# Fitting a nanobody to ribosomal protein S17

A lysine stands out among the largely hydrophobic strand residues at this site on bacterial 30S ribosomal protein S17, offering a binder both a charged tip and a greasy stem. All structures and binding effects here were computed, not measured in a lab.

Target sequence: MAAEIIVEKGIVLKAQEGRVVVGVKRMVRGSFGRITVRTTKLYADDSRRISSVGDTVVVRFTHPISSSKRWRLVEVVTKVGTAVGGAQNA

Starting nanobody: EVQLVESGGGLVQAGGSLRLSCAASGSDDPIIVQRWYRQAPGKQRELVASIDADGNTNYVDSVKGRFTISRDNAENTLYLQMNSLKPEDTAVYYCWDLRDGLFFTSYWGQGTQVTVSS

Modelled complex:
């Protein structure tokens, strides 16, 4: 069986010392079709320091060397301040 | 939906000061980060200053020591105090605001012109 690559796309909520917190919005359907929105926080390595708060990024799940570090930032999709149209929503 | 209105721009001689304001209305969603950007003619929009929800600030090197970003939560207003202005500070200044609502949503103001004469 081939290993599955797990990626997530979200917005950098905090960035410090080569580490980032990435927020991912989830729509959760409950009883009677009620929909709520929750934010999952992913704690990712950004040792290249290529992102800043507000950027849209992709993180990939890594095999942990420690239990506190499970994700790595692999791409900045959209940097704040570039000529990209309109308000960003998700 | 948040609406941002900048004010305080104008014409000023080199060495002078201006205070920009950005009044926010239309939402109580928690602030993630607020920023000032500027765009000079023929250039891309660039970051000037940033303030996060905890009040931590960052500045581009060219404005450090001259510009101060601040926020008045009671008035829902973001400020940029600009001192020791130089002709190279001439630009349209934009406020930018990222909120944690139903979605992560960012908003831009319409911009205010700052012109620094030599």

That lysine, target Lys25, began in a salt bridge with the nanobody's Asp100. Numbering is sequential along each chain, and residues belong to the nanobody unless marked as the target's.

## CDR1 and CDR3 along the target's strands

Val33Thr left predicted binding about unchanged and was not kept. Both side chains rested against target Val53 from CDR1, plausibly because threonine shares valine's branched shape.

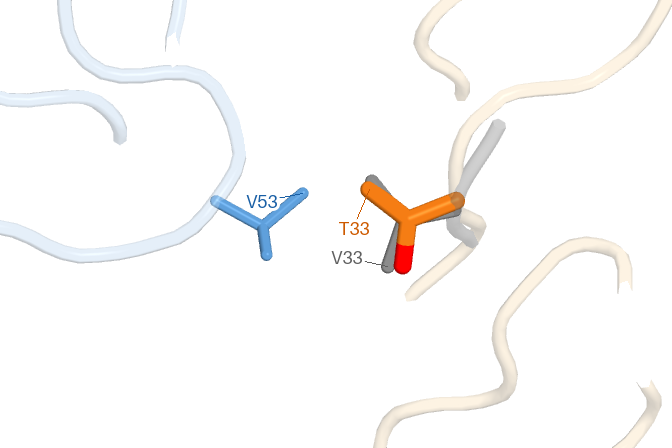
Val33Thr beside target Val53, with the old side chain gray, the new one orange and target residues blue. In every panel, a dashed line is a polar contact in that particular model; the discussion ignores those that don't recur across predictions.

Summary for Leu98Tyr: a predicted improvement, and the new incumbent. In CDR3, leucine had only grazed target Ile11 and Gly54, whereas tyrosine packed against both and reached target Val80, suggesting that the ring filled spare room. The nanobody also shifted: Asp100 gained packing and a hydrogen bond with target Thr39, while Arg35 lost its hydrogen bond to the target's Val53 backbone and Phe104 left target Leu13.

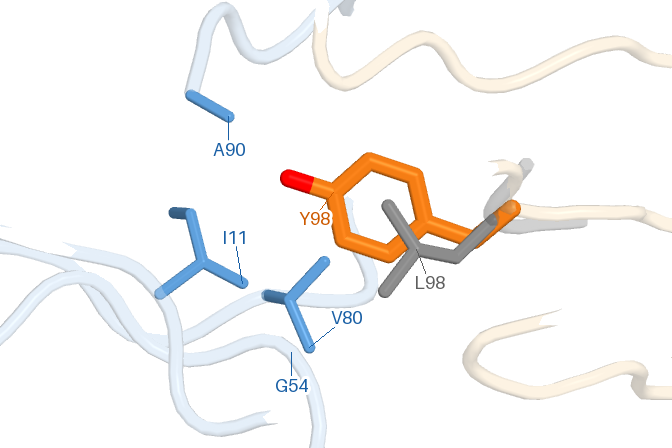
Leu98Tyr with target Ile11, Gly54, Val80 and Ala90.

Here's my read on Leu102Tyr: probably no real difference in predicted affinity, so the incumbent stayed. Either side chain lay against target Val37, which apparently gained little from an aromatic partner.

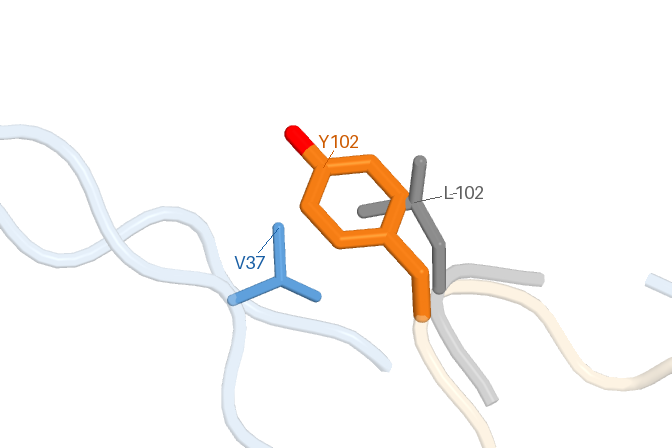
Leu102Tyr beside target Val37.

As a result of Phe104Glu, much of the predicted affinity was lost. The CDR3 phenylalanine had nestled against target Ile11, Gly23, Lys25 and Thr39, and the mutant could not be placed reliably. Despite the nearby lysine, a carboxylate probably suited this largely nonpolar patch poorly.

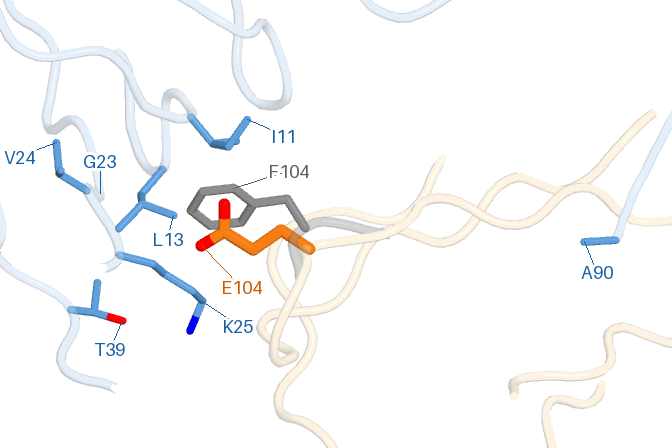
Phe104Glu with target Ile11, Gly23, Lys25 and Thr39.

The sequence containing Val33Ser + Asp100Ile + Gly101Tyr was predicted to bind far more loosely, with no dependable binding mode. Val33 had touched target Val53, Asp100 had engaged target Lys25 and Thr39, and the Gly101 backbone had hydrogen-bonded to that lysine. Isoleucine cannot form a salt bridge and tyrosine might have strained the loop, but the blame could not be apportioned.

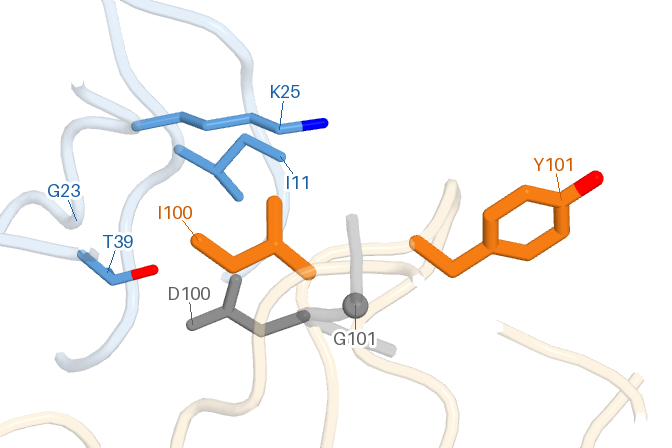
Asp100Ile + Gly101Tyr with target Ile11, Gly23, Lys25 and Thr39.

Phe104Val greatly weakened predicted binding and yielded no convincing complex. Valine was hydrophobic but probably too short to span the patch between target Ile11 and Thr39, so charge alone could not explain the sensitivity here.

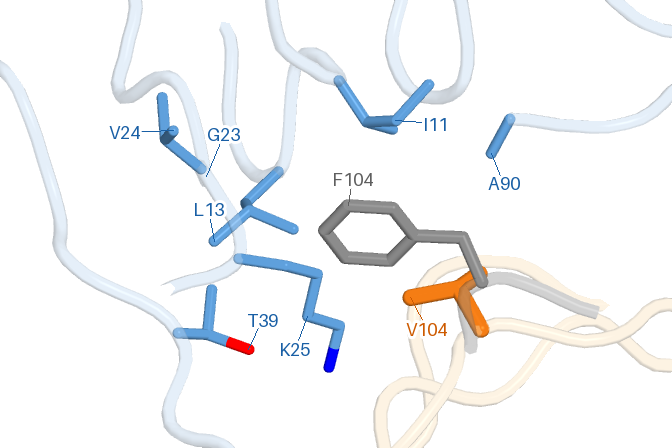
Phe104Val laid onto the earlier design's pose, near target Ile11, Gly23, Lys25 and Thr39.

## Around target Val53, Val80 and Gly81

Summary for Val33Thr + Trp96Tyr + Leu102Tyr: a predicted improvement, with all three carried forward. Trp96 in CDR3 had contacted target Val80, and Tyr96 added target Gly81. Thr33 only skimmed target Val53 and Val80, Tyr102 stayed on target Val37, and the nanobody shifted, with Ile32 reaching target Ile11. The earlier neutral results at 33 and 102 pointed toward Tyr96, though this step did not isolate it.

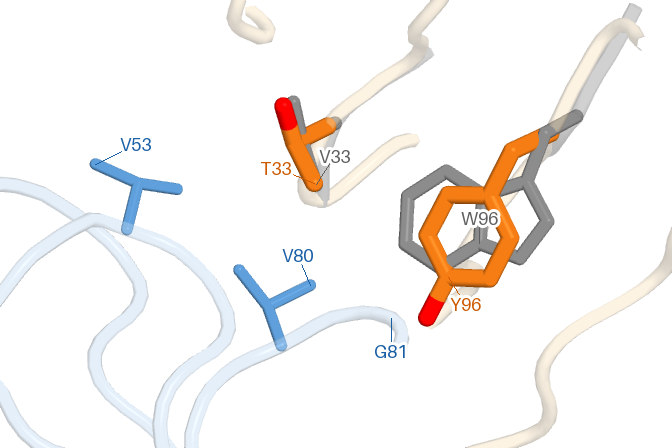
Trp96Tyr + Val33Thr with target Val53, Val80 and Gly81.

My read on the reversion Tyr96Trp: probably a loss in predicted affinity, so Tyr96 stayed. Tryptophan kept target Val80 but gave up Gly81, and Ile32 slipped off target Ile11. Arg35 traded packing on target Val80 for a hydrogen bond to its backbone, and renewed packing of Thr33 on target Val53 and Tyr98 on target Val80 did not compensate. This isolated a contribution from tyrosine, whose smaller ring may have fitted the target loop better.

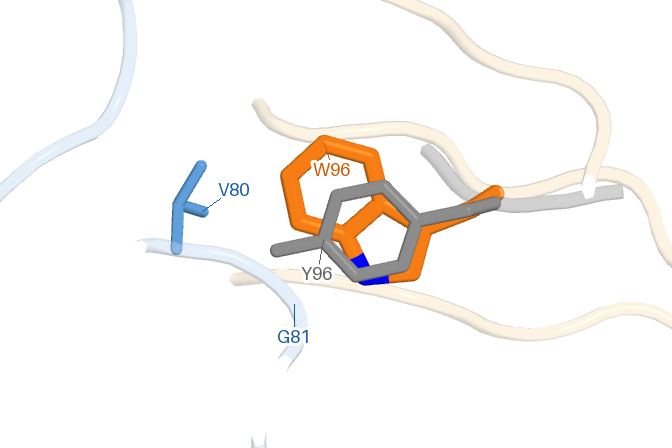
Tyr96Trp beside target Val80 and Gly81.

With Asp52Tyr, predicted affinity fell sharply. The CDR2 aspartate had merely brushed target Val53, and the mutant found no settled placement. A bulky ring may have lacked room, though so light a contact explained little.

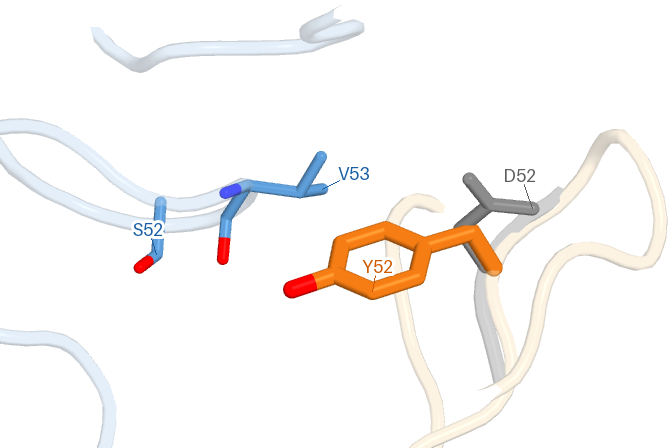
Asp52Tyr laid onto the earlier design's pose, beside target Ser52 and Val53.

## The target's Ile11 patch and the interface rim

The sequence containing Phe104Gly was predicted to bind far more loosely and could not be positioned with confidence. By now Phe104 also touched target Ala90 and shared a backbone-to-backbone hydrogen bond with target Gln88. Glycine removed all side-chain packing and probably loosened the loop too.

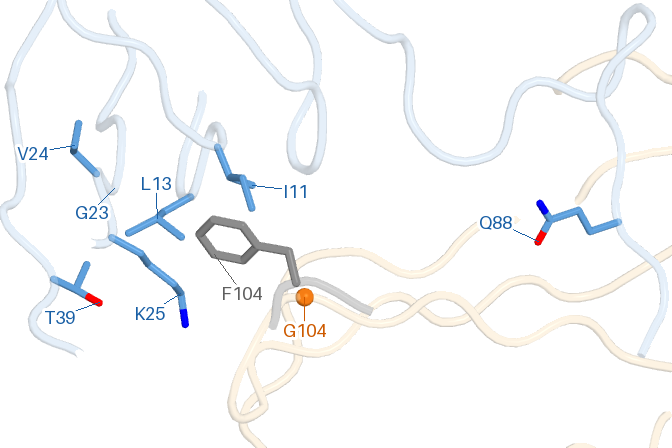
Phe104Gly with target Ile11, Gly23, Lys25, Thr39 and Gln88.

Tyr107Thr strengthened predicted binding and joined the incumbent. Neither residue at this CDR3 position made lasting contact with the target, so the contacts did not explain the gain.

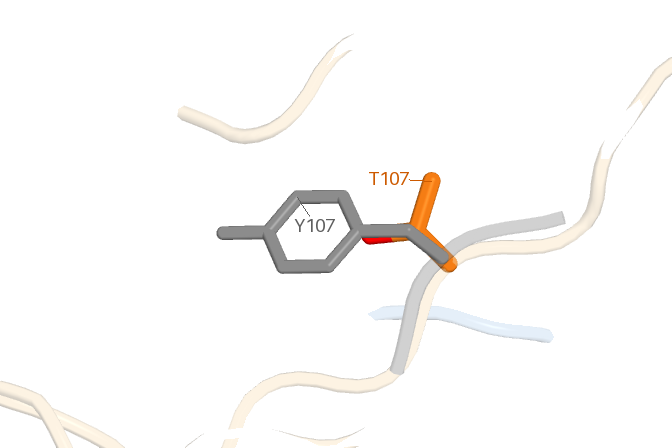
Tyr107Thr, with no target residue close enough to draw.

Summary for Pro30Glu: a neutral change in the predictions, and not retained. Neither proline nor glutamate engaged the target steadily from this part of CDR1. Tyr98 gained a hydrogen bond to target Gln88, without evident benefit.

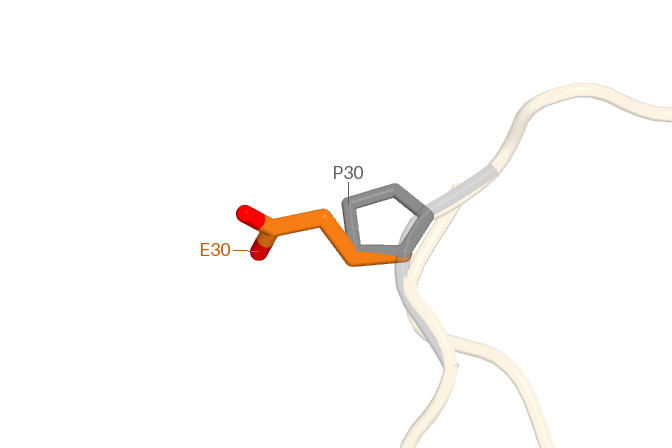
Pro30Glu, with no target residue near enough to show.

Here's my read on Ile32Phe: probably a large loss in predicted affinity. This CDR1 isoleucine had fitted against target Ile11 and Leu13, while the mutant gave no trustworthy arrangement. Since both side chains are hydrophobic, the ring's size or shape was the likelier problem.

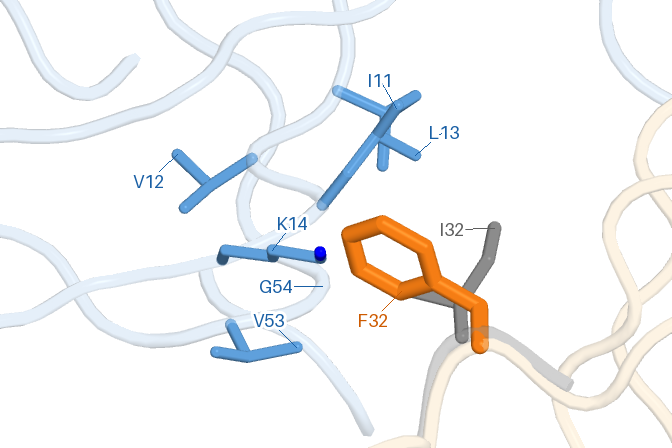
Ile32Phe laid onto the earlier design's pose, near target Ile11, Leu13 and Val53.

As a result of Phe104Leu, predicted affinity dropped steeply, and no reliable complex emerged. Leucine offered substantial nonpolar bulk, but apparently could not replace a flat ring against target Ile11, Gly23, Lys25, Thr39 and Ala90.

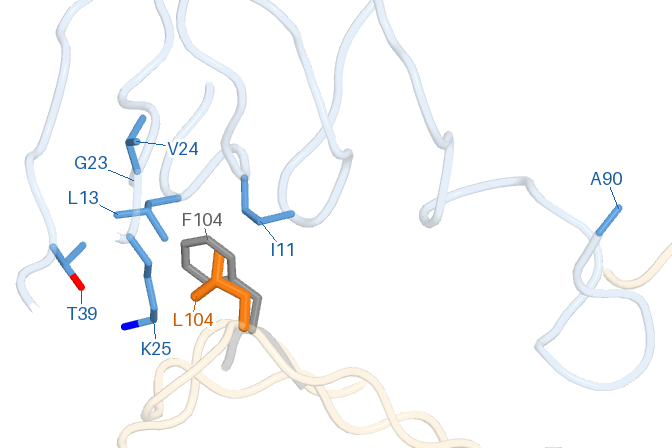
Phe104Leu with target Ile11, Gly23, Lys25, Thr39 and Ala90.

The sequence containing Phe104Ile was expected to bind much more loosely, its orientation left uncertain. Target Gly23, having no side chain, may have provided a flat floor that a ring could cover and a branched chain could not.

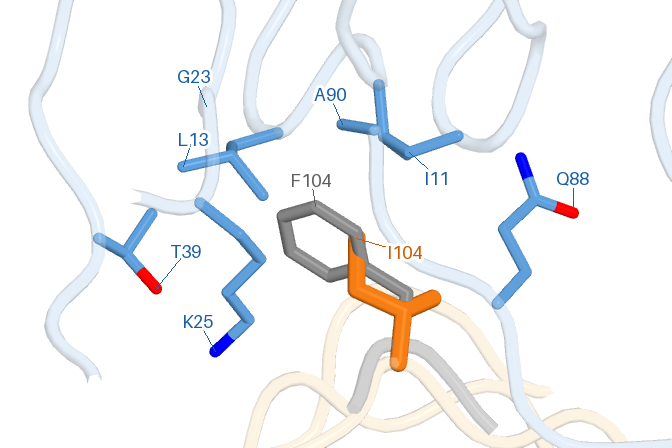
Phe104Ile laid onto the earlier design's pose, near target Ile11, Gly23, Lys25 and Thr39.

## Target Val53 and the C-terminal strand

Thr33Asn greatly weakened predicted binding. Asparagine pressed on target Val53, which threonine had only skimmed, but the nanobody moved: Ile32 lost target Ile11, and both Tyr96 and framework Trp108 lost target Gly81. A closer local contact seemed to come at the expense of packing elsewhere.

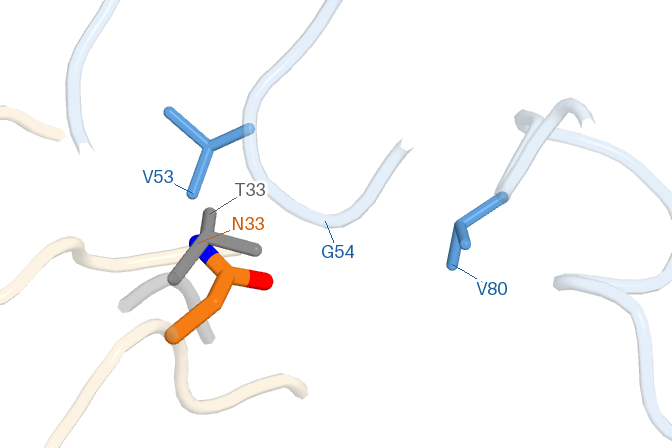
Thr33Asn with target Val53, Gly54 and Val80.

Summary for Phe103Tyr + Phe104Val + Ser106Asp: a large predicted setback, with no well-defined complex. Phe103 had lightly touched target Lys25 and Asn89, Phe104 had covered the target's Ile11 patch, and Ser106 had hydrogen-bonded to the backbone of target Gly86. Phe104Val had been damaging alone and could have sufficed, leaving the other mutations' effects unknown.

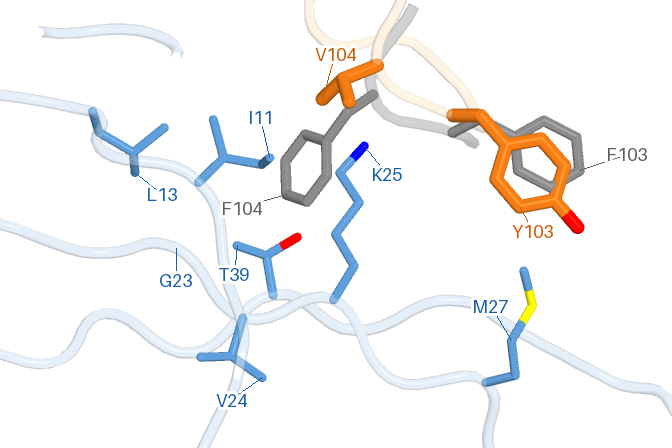
Phe104Val + Phe103Tyr with target Ile11, Gly23, Lys25, Met27 and Thr39.

## The whole interface

The best design carried Val33Thr + Trp96Tyr + Leu98Tyr + Leu102Tyr + Tyr107Thr. It was predicted to bind far better than the start, with moderate confidence in the modelled interface.

Final nanobody: EVQLVESGGGLVQAGGSLRLSCAASGSDDPIITQRWYRQAPGKQRELVASIDADGNTNYVDSVKGRFTISRDNAENTLYLQMNSLKPEDTAVYYCYDYRDGYFFTSTWGQGTQVTVSS

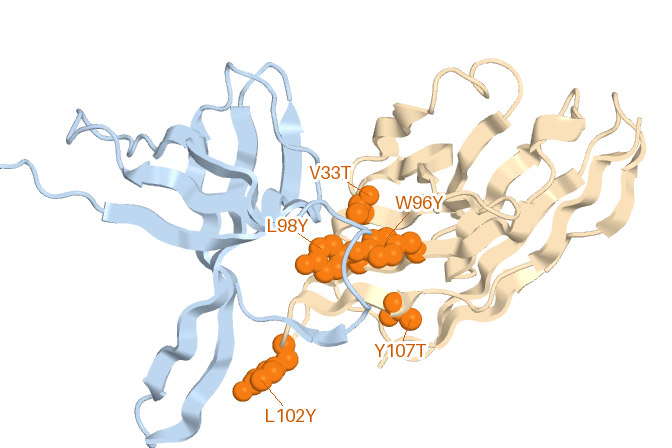
The final complex, with the target pale blue, the nanobody pale orange and side chains that differ from the start as orange spheres.

The predictions favored an aromatic CDR3: phenylalanine at 104 over target Ile11, Gly23 and Lys25, tyrosine at 98 against target Ile11 and Gly54, and tyrosine at 96 on target Val80 and Gly81. They preferred isoleucine at 32 and, for unclear reasons, threonine at 107, while accepting valine or threonine at 33 and leucine or tyrosine at 102.

Polar contacts surrounded that packing, though none was tested alone. Asp100 and Gly101 held target Lys25, Asp54 formed a salt bridge with target Lys14, and Tyr37 and Ser106 hydrogen-bonded to the target backbone at Val80 and Gly86, respectively.

The predictions argued against aliphatic, acidic or glycine replacements at 104, bulky rings at 32 or 52, and asparagine at 33. On this surface, a hydrophobic side chain appeared to help only when its shape also fitted.